User: The target is the PapB/FocB family fimbrial expression transcriptional regulator from Escherichia coli, and the binder is a 78-residue minibinder.
Target sequence: MASFEKIDEFDKELFCGEVDEMHFYLLVAVSSIHSKKIILAMKDYLVCGYSRKTVCEMHNVNNGYLSISLARLRRIHYYIKRMIPFYNIDENWGGNGLH
Starting binder: SEEEAEAFIAYMRERMEERKARLEEDPSPETASEAIKEYFRGLFKGAPLLSDEQFSRVLAEGAAFIALFIALLLRRRS

Here is the predicted structure of the unmutated complex.
Amino acid sequence: MASFEKIDEFDKELFCGEVDEMHFYLLVAVSSIHSKKIILAMKDYLVCGYSRKTVCEMHNVNNGYLSISLARLRRIHYYIKRMIPFYNIDENWGGNGLH
Amino acid sequence: SEEEAEAFIAYMRERMEERKARLEEDPSPETASEAIKEYFRGLFKGAPLLSDEQFSRVLAEGAAFIALFIALLLRRRS
């Protein structure tokens, strides 16, 4: 019951070809993902819109490994979204917000 | 080759210093966004020259660069 809810939450965003380039770079930068092959594959999939089959073949990565890595990135995205209320982002980014 | 990788890493670091100086002169979200995009586009373009370890190192330097930019933007706004 709870695991289905978590899966739904993690899978709501970051779809093939729909991720902004800058957004992807920021997600990777704050992640513990450091494999070159998988990072390049995820960029081609999420940012450039290549199919799963294509990126796995192009970068010689296992489809299961890609799925796990995408899930890690989506989980990071989800928790970042959950942290937003703890920061005065609109106020700080709109001007002189630091006290 | 190792020589090409080292030259590329040195280039990336030089560009980083240039971008730090630019942010110091114009601390805006737009300037930070362009600096970050340019750095990561460069890293991904040069990735074939780098070992996994070198790639991870340059990536980590980019992450530190992002944190610095965010801190400067927040402080310069006060």
The structures and the outcomes we discuss are all computed, not measured, so real binding may differ. Take I36L and F40M on binder helix 2 with A63R on helix 3. Say whether this trio raises binding.

Model: It does, by a plain margin in the prediction, so all three edits are carried forward into a new incumbent. Ile36 lay against the target's Met22, and Leu36 moves to Leu26. Phe40 touched Tyr25; Met40 touches Tyr25, Val28 and Ala29. Ala63 only rested on Ala29, while the side chain of Arg63 hydrogen-bonds to Ser31 and to the backbone of Val28, Ala29, Ser31 and Ile33. The pose shifts, and binder Arg41 loses its salt bridge with Glu21. A likely reason for the net gain is that a long, polar arginine can hydrogen-bond where alanine's side chain cannot, though the trio isn't separated.

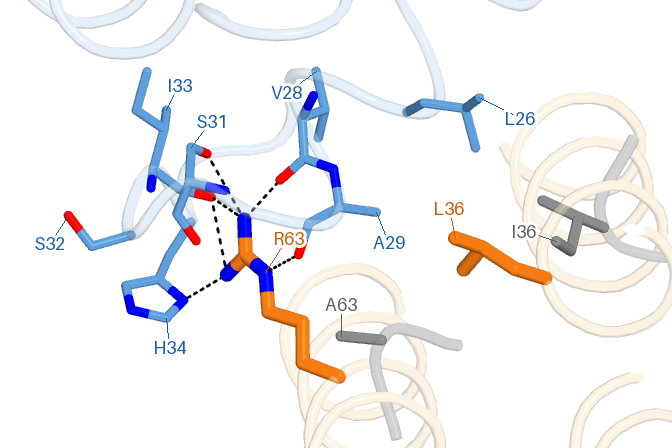
Close-up of I36L and A63R, with the old side chains gray, the new ones orange and the target's residues, including Leu26, Val28, Ala29 and Ser31, blue. These views use one predicted model apiece and draw its polar contacts as dashes; the text counts only contacts that most of the models share.

User: Next, S28G in the loop before helix 2, L36V on helix 2 and L59K on helix 3. What happens to binding if we go with those?

Model: It gets much weaker, according to the prediction, and the incumbent stays. Ser28 had no lasting contact with the target. Leu36 sat on Leu26, and Leu59 sat on Val28. The model can't place this variant with confidence, so there are no new contacts to compare. One plausible factor is L59K, which puts a positive charge where a greasy side chain met a greasy valine, but the edits came together.

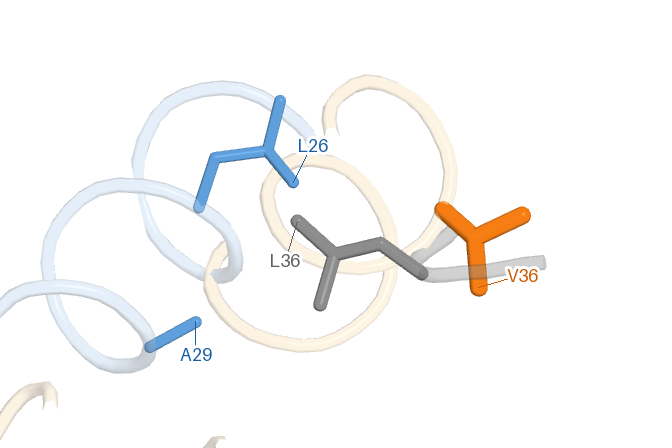
Close-up of L36V, laid onto the earlier design's pose, with the target's Leu26 and Ala29.

User: Does the combination of A47V at the end of helix 2, L50Y in the following loop and L73A on helix 3 leave binding intact?

Model: No, the model expects it to impair binding severely, and the edits are dropped. Positions 47 and 50 both hydrogen-bond to the target's Lys36 through their own backbone, and both bonds survive; Val47 even gains contact with Leu40. Leu73, however, lay against Trp93, and Ala73 has no steady contact. Elsewhere, Ser56 loses its hydrogen bond to the backbone of His34, and Leu59 comes off Val28. The small alanine probably can't cover the tryptophan as leucine did.

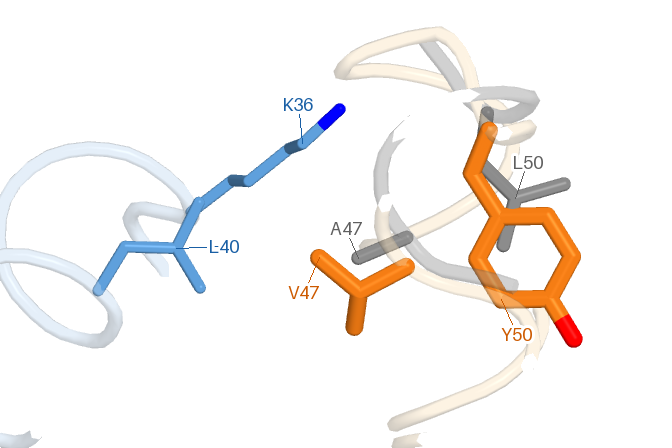
Close-up of A47V and L50Y beside the target's Lys36 and Leu40.

User: Say whether P27V, in the loop ahead of helix 2, and K37R, on the helix itself, raise binding together.

Model: They don't; predicted binding falls a long way, and the incumbent is unchanged. Pro27 made no steady contact, and Lys37 lay along Met22. The new interface isn't predicted reliably enough to read. Since K37R keeps the positive charge, charge alone doesn't account for the drop, and the contacts offer no clear explanation.

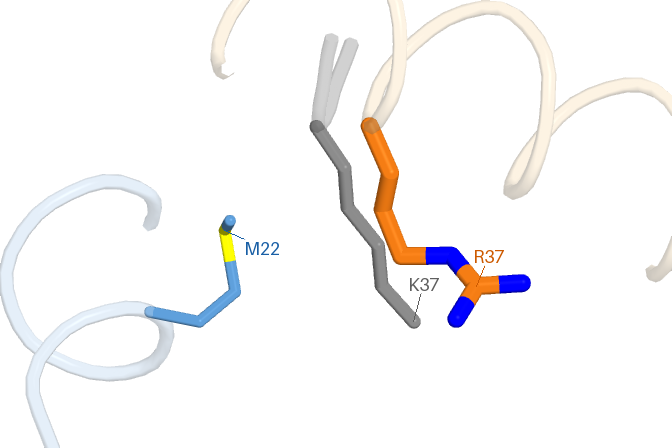
Close-up of K37R, laid onto the earlier design's pose, with the target's Met22.

User: What happens to binding if we go with L36R and M40Q on helix 2, plus R75E near the end of helix 3?

Model: Binding gets far weaker in the prediction, so none of these is kept. Leu36 covered Leu26, and Met40 covered Tyr25, Val28 and Ala29, while Arg75 had no steady contact. No trustworthy pose emerges for the variant. The likely problem is that a charged and a polar side chain replace two hydrophobic ones on a largely hydrophobic stretch of target helix, although R75E can't be ruled out as a contributor.

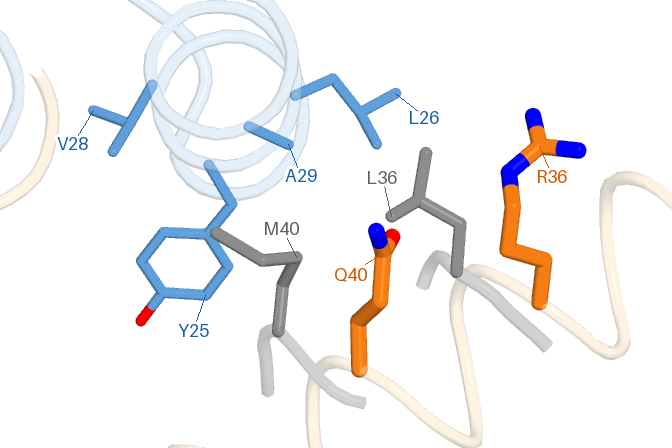
Close-up of L36R and M40Q, laid onto the earlier design's pose, with the target's Tyr25, Leu26, Val28 and Ala29.

User: Does adding S33M on helix 2 and S56E on helix 3 leave binding intact?

Model: Yes, and it is predicted to improve it plainly; both edits join the incumbent. Ser33 had no steady contact, whereas Met33 reaches Leu26. Ser56 used its side chain to hydrogen-bond to the backbone of His34; Glu56 gives that up and lies against His34 instead. The added hydrophobic contact from methionine probably helps, but the pair was not split, so neither edit can claim the gain.

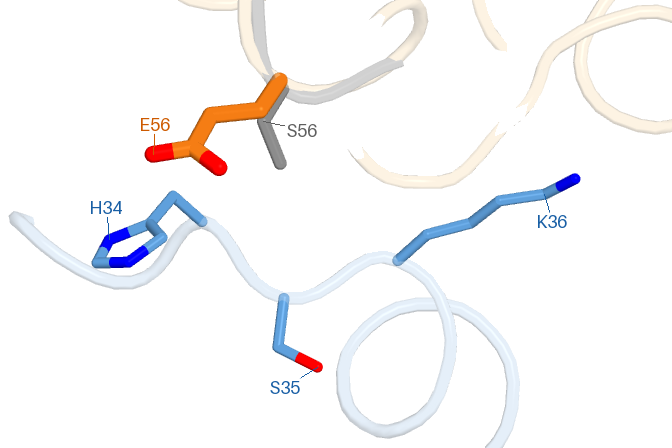
Close-up of S56E with the target's His34, Ser35 and Lys36.

User: Now three on helix 2: L36Y, K37M and R41K. Say whether they raise binding.

Model: They don't; the model predicts a large loss, and the incumbent stands. Leu36 touched Leu26 and Ala29. Tyr36 leaves Leu26 for Tyr25, with a side-chain hydrogen bond to that residue's backbone. Met37 keeps Lys37's contacts with Met22 and Leu26 and adds Tyr25, while position 41 swaps Met22 for Tyr25. Arg63 also gains a hydrogen bond to His34, but Met40 loses Ala29 and Leu59 loses Val28. With gains and losses so mixed, the contacts don't explain a drop this large.

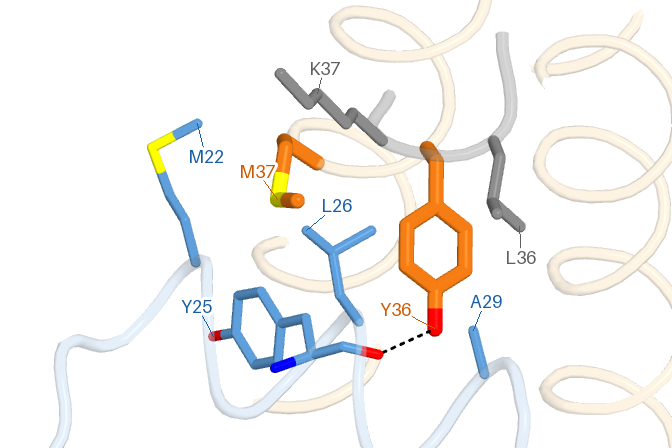
Close-up of L36Y and K37M with the target's Met22, Tyr25, Leu26 and Ala29.

User: What happens to binding if we go with F55E and F69I, both on helix 3?

Model: It becomes much weaker, as predicted, and neither edit is carried forward. Phe55 lay against Lys36 and Ile39, and Phe69 against Trp93. The variant's binding pose is too uncertain to show what replaces them. F55E swaps a hydrophobic ring for a charge beside Ile39, which probably hurts even with Lys36 nearby, but F69I also removes an aromatic ring facing Trp93.

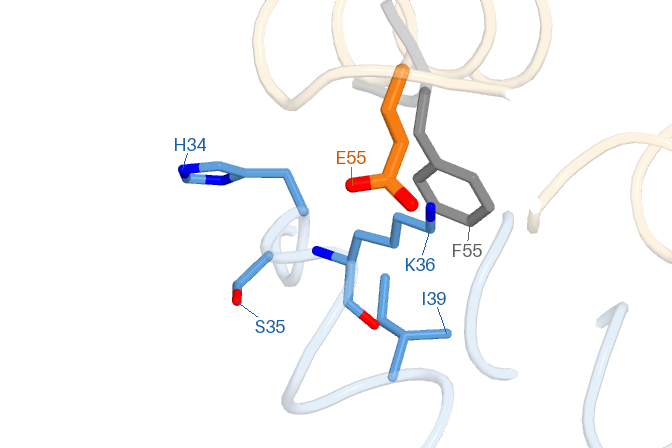
Close-up of F55E, laid onto the earlier design's pose, with the target's His34, Ser35, Lys36 and Ile39.

User: Does a variant with L50D in the loop, and D52N and L59F on helix 3, leave binding intact?

Model: No, it is expected to impair binding heavily, and the incumbent remains. Leu50 gave a backbone hydrogen bond to Lys36, Asp52 lay against the same lysine, and Leu59 covered Val28. The model gives no dependable arrangement for the new side chains. D52N removes a negative charge next to a positive one, a possible cost, but the three effects can't be told apart.

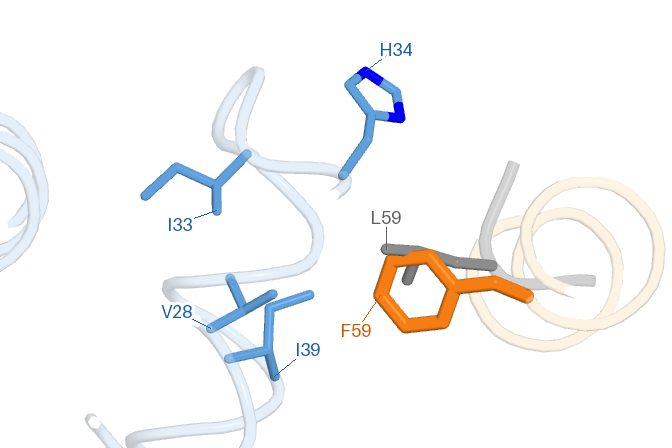
Close-up of L59F with the target's Val28, Ile33, His34 and Ile39.

User: Say whether R63Y and R77I, both on helix 3, raise binding.

Model: They don't; binding is predicted to drop sharply, and Arg63 and Arg77 stay. Arg63 hydrogen-bonded to the backbone of Val28, Ala29, Ser31 and Ile33 and lay on Ala29. Tyr63 trades all of that for a hydrogen bond and contact with His34. Ile77 does better locally, resting on Tyr87 where Arg77 made only a faint contact, but Phe55 loses Ile39. The lost arginine hydrogen bonds are the likeliest cause.

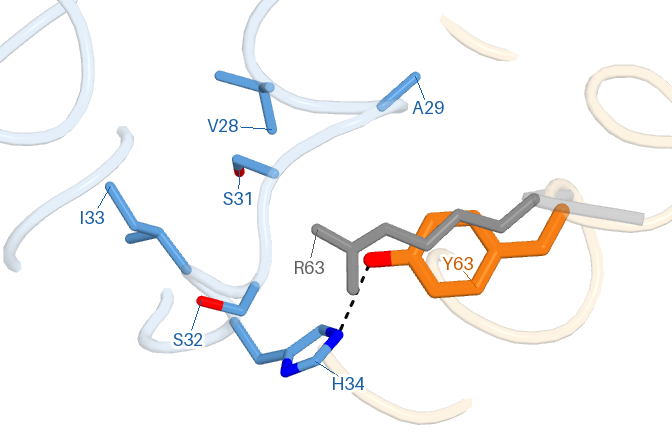
Close-up of R63Y with the target's Val28, Ala29, Ser31, Ser32, Ile33 and His34.

User: What happens to binding if we go with E30D and K37R on helix 2 and E56K on helix 3?

Model: The prediction has it much weaker, so the incumbent holds. Glu30 lay against Trp93, and Asp30 has no steady contact, perhaps because its side chain is shorter. Arg37 keeps Met22 but loses Leu26, and Lys56 still touches His34. The pose shifts: Leu36 gains Met22, and Arg41 forms a salt bridge with Glu21 but leaves Met22, while Met40 loses Ala29. That salt bridge evidently doesn't rescue the variant in the model.

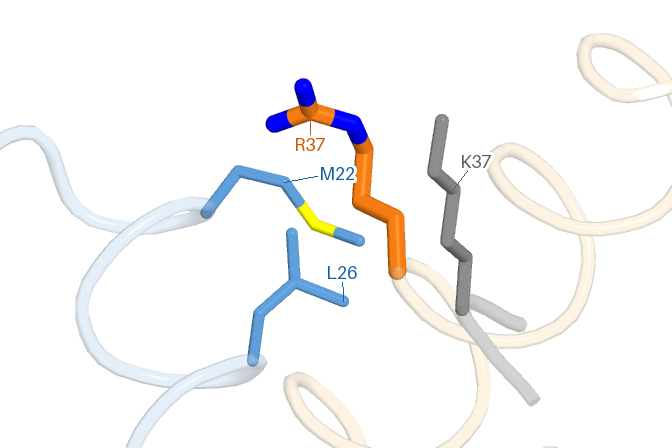
Close-up of K37R with the target's Met22 and Leu26.

User: Does the pairing of F44Q on helix 2 with R77E near the end of helix 3 leave binding intact?

Model: No, a severe loss is predicted, and both edits are dropped. Phe44 fills a site formed by Phe24, Tyr25, Ile39, Leu40 and Lys43. Gln44 keeps only Tyr25 from that group and picks up Glu21, with a hydrogen bond. Position 77 has the same faint contact with Tyr87 before and after. Suspicion therefore falls mainly on F44Q, where a polar side chain replaces an aromatic one in a mostly hydrophobic site, though R77E also reverses a charge.

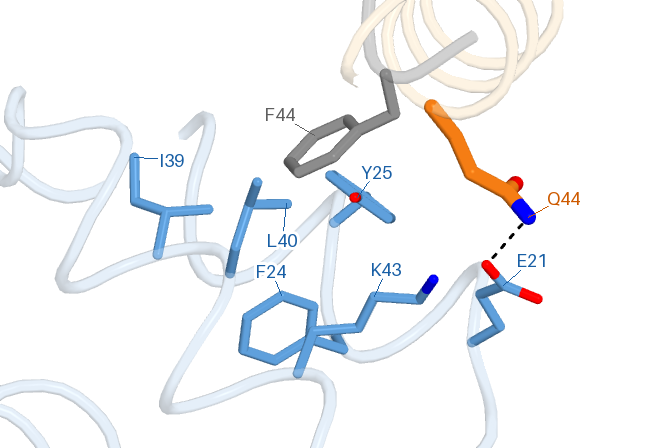
Close-up of F44Q with the target's Glu21, Phe24, Tyr25, Ile39, Leu40 and Lys43.

User: Then a hydrophobic replacement: F44V, with E30R, both on helix 2. Say whether they raise binding.

Model: They don't; the model again expects much weaker binding, and the incumbent stays. Val44 touches only Tyr25 and Lys43, losing Phe24, Ile39 and Leu40. Arg30 loses Glu30's contact with Trp93. Asp52 gains a salt bridge with Lys36, yet Leu59 comes away from Val28. Valine is hydrophobic but probably too small to fill the space phenylalanine held; E30R may add to the loss.

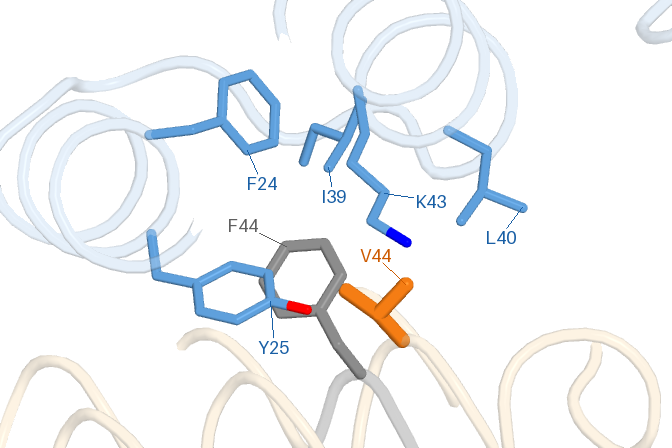
Close-up of F44V with the target's Phe24, Tyr25, Ile39, Leu40 and Lys43.

User: What happens to binding if we go with A47V on helix 2, and E56D and R63L on helix 3?

Model: Binding is predicted to weaken greatly, and nothing is carried forward. Ala47 supplied a backbone hydrogen bond to Lys36, Glu56 lay against His34, and Arg63 held its set of hydrogen bonds to the target's backbone. The variant's own contacts can't be read with any confidence. Leucine's side chain can't form hydrogen bonds, so R63L is a plausible source of loss, but not an isolated one.

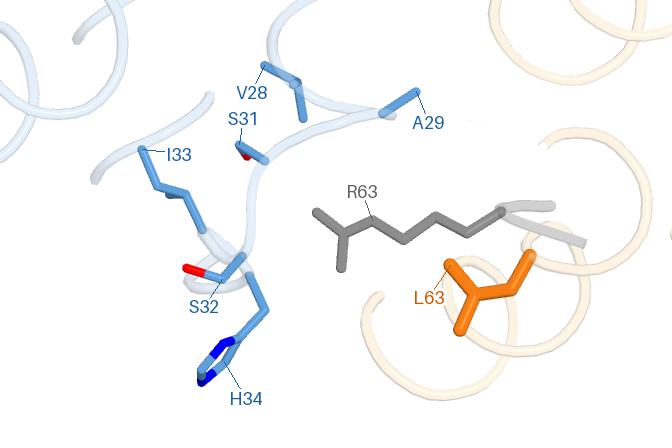
Close-up of R63L, laid onto the earlier design's pose, with the target's Val28, Ala29, Ser31, Ser32, Ile33 and His34.

User: Does F44L on helix 2, with L50W in the loop and I66Q on helix 3, leave binding intact?

Model: No, the prediction shows it badly impaired, so the incumbent keeps its place. Leu44 retains only Tyr25 of Phe44's five neighbours. Trp50 preserves the backbone hydrogen bond to Lys36. Gln66 stays on Val30 but loses Ala29, Lys37 loses Leu26, and Leu59 exchanges Val28 for His34. Losing the aromatic ring at 44 probably matters, with the polar Gln66 a second candidate.

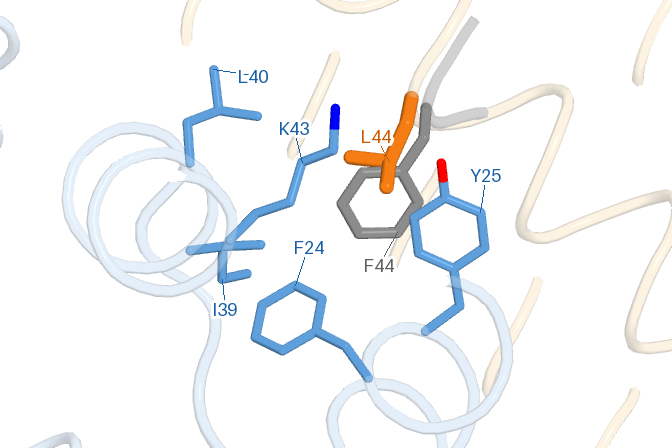
Close-up of F44L with the target's Phe24, Tyr25, Ile39, Leu40 and Lys43.

User: And F44L on helix 2 with F69Y on helix 3? Say whether that raises binding.

Model: It doesn't; a large drop is predicted, and the incumbent is unchanged. This time Leu44 keeps Phe24 and Tyr25 but still misses Ile39, Leu40 and Lys43. Tyr69 has no steady contact, where Phe69 lay on Trp93. Asp52 gains a salt bridge with Lys36, but Ala47 loses its backbone hydrogen bond to that lysine, and Leu59 loses Val28. The smaller side chain at 44 and the lost contact at Trp93 both probably contribute.

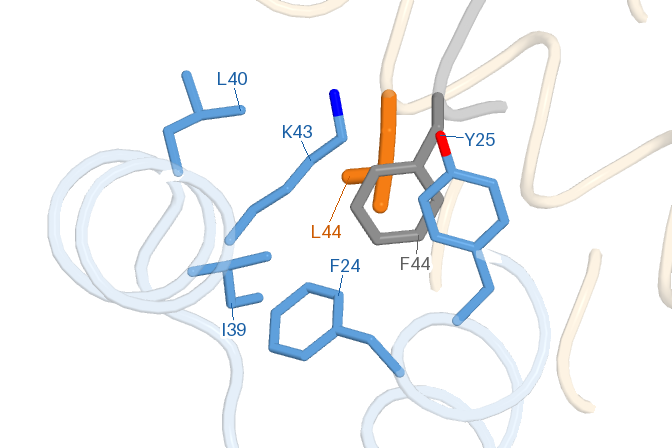
Close-up of F44L, from the variant that also carries F69Y, with the target's Phe24, Tyr25, Ile39, Leu40 and Lys43.

User: Which design is the best overall?

Model: The incumbent that carries I36L, F40M, A63R, S33M and S56E. It is predicted to bind far better than the starting design, with a confidently modelled interface.
Final binder: SEEEAEAFIAYMRERMEERKARLEEDPSPETAMEALKEYMRGLFKGAPLLSDEQFERVLAEGRAFIALFIALLLRRRS

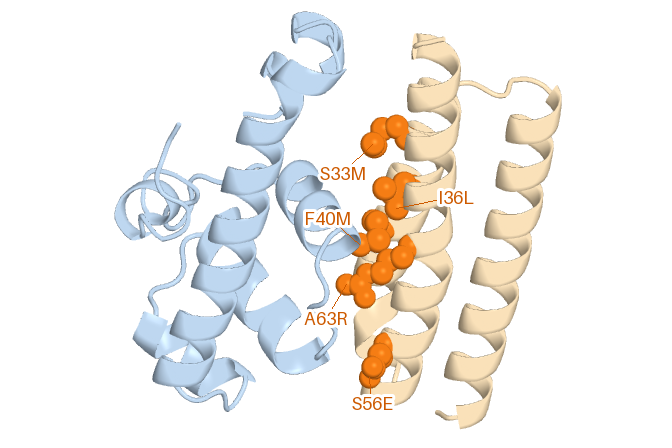
The whole final complex, with the target pale blue, the binder pale orange and the side chains that differ from the start as orange spheres.

User: So what does this target want from a binder?

Model: The predictions favor a large aromatic at 44, set among Phe24, Tyr25, Ile39, Leu40 and Lys43; glutamine, valine and leucine all came with large losses, though never alone. They favor arginine at 63, whose side chain hydrogen-bonds to the target's backbone from Val28 to Ile33; tyrosine and leucine fared badly there. Along Met22 to Ala29, hydrophobic side chains suit positions 33, 36, 40 and 59, with leucine the best seen at 36. Phenylalanine at 55 and 69 and leucine at 73 cover Ile39 and Trp93, and Glu30 also touches Trp93.

Near Lys36, keep the backbone hydrogen bonds from 47 and 50 and the negative charge at 52, but don't count on them alone: variants that kept both bonds still failed in the model. What to avoid is charge or polarity in the hydrophobic contacts, and smaller side chains at 44. Lys37 is best left alone, although the contacts don't show why. Because most edits were tested in groups, these are leanings, not proven rules.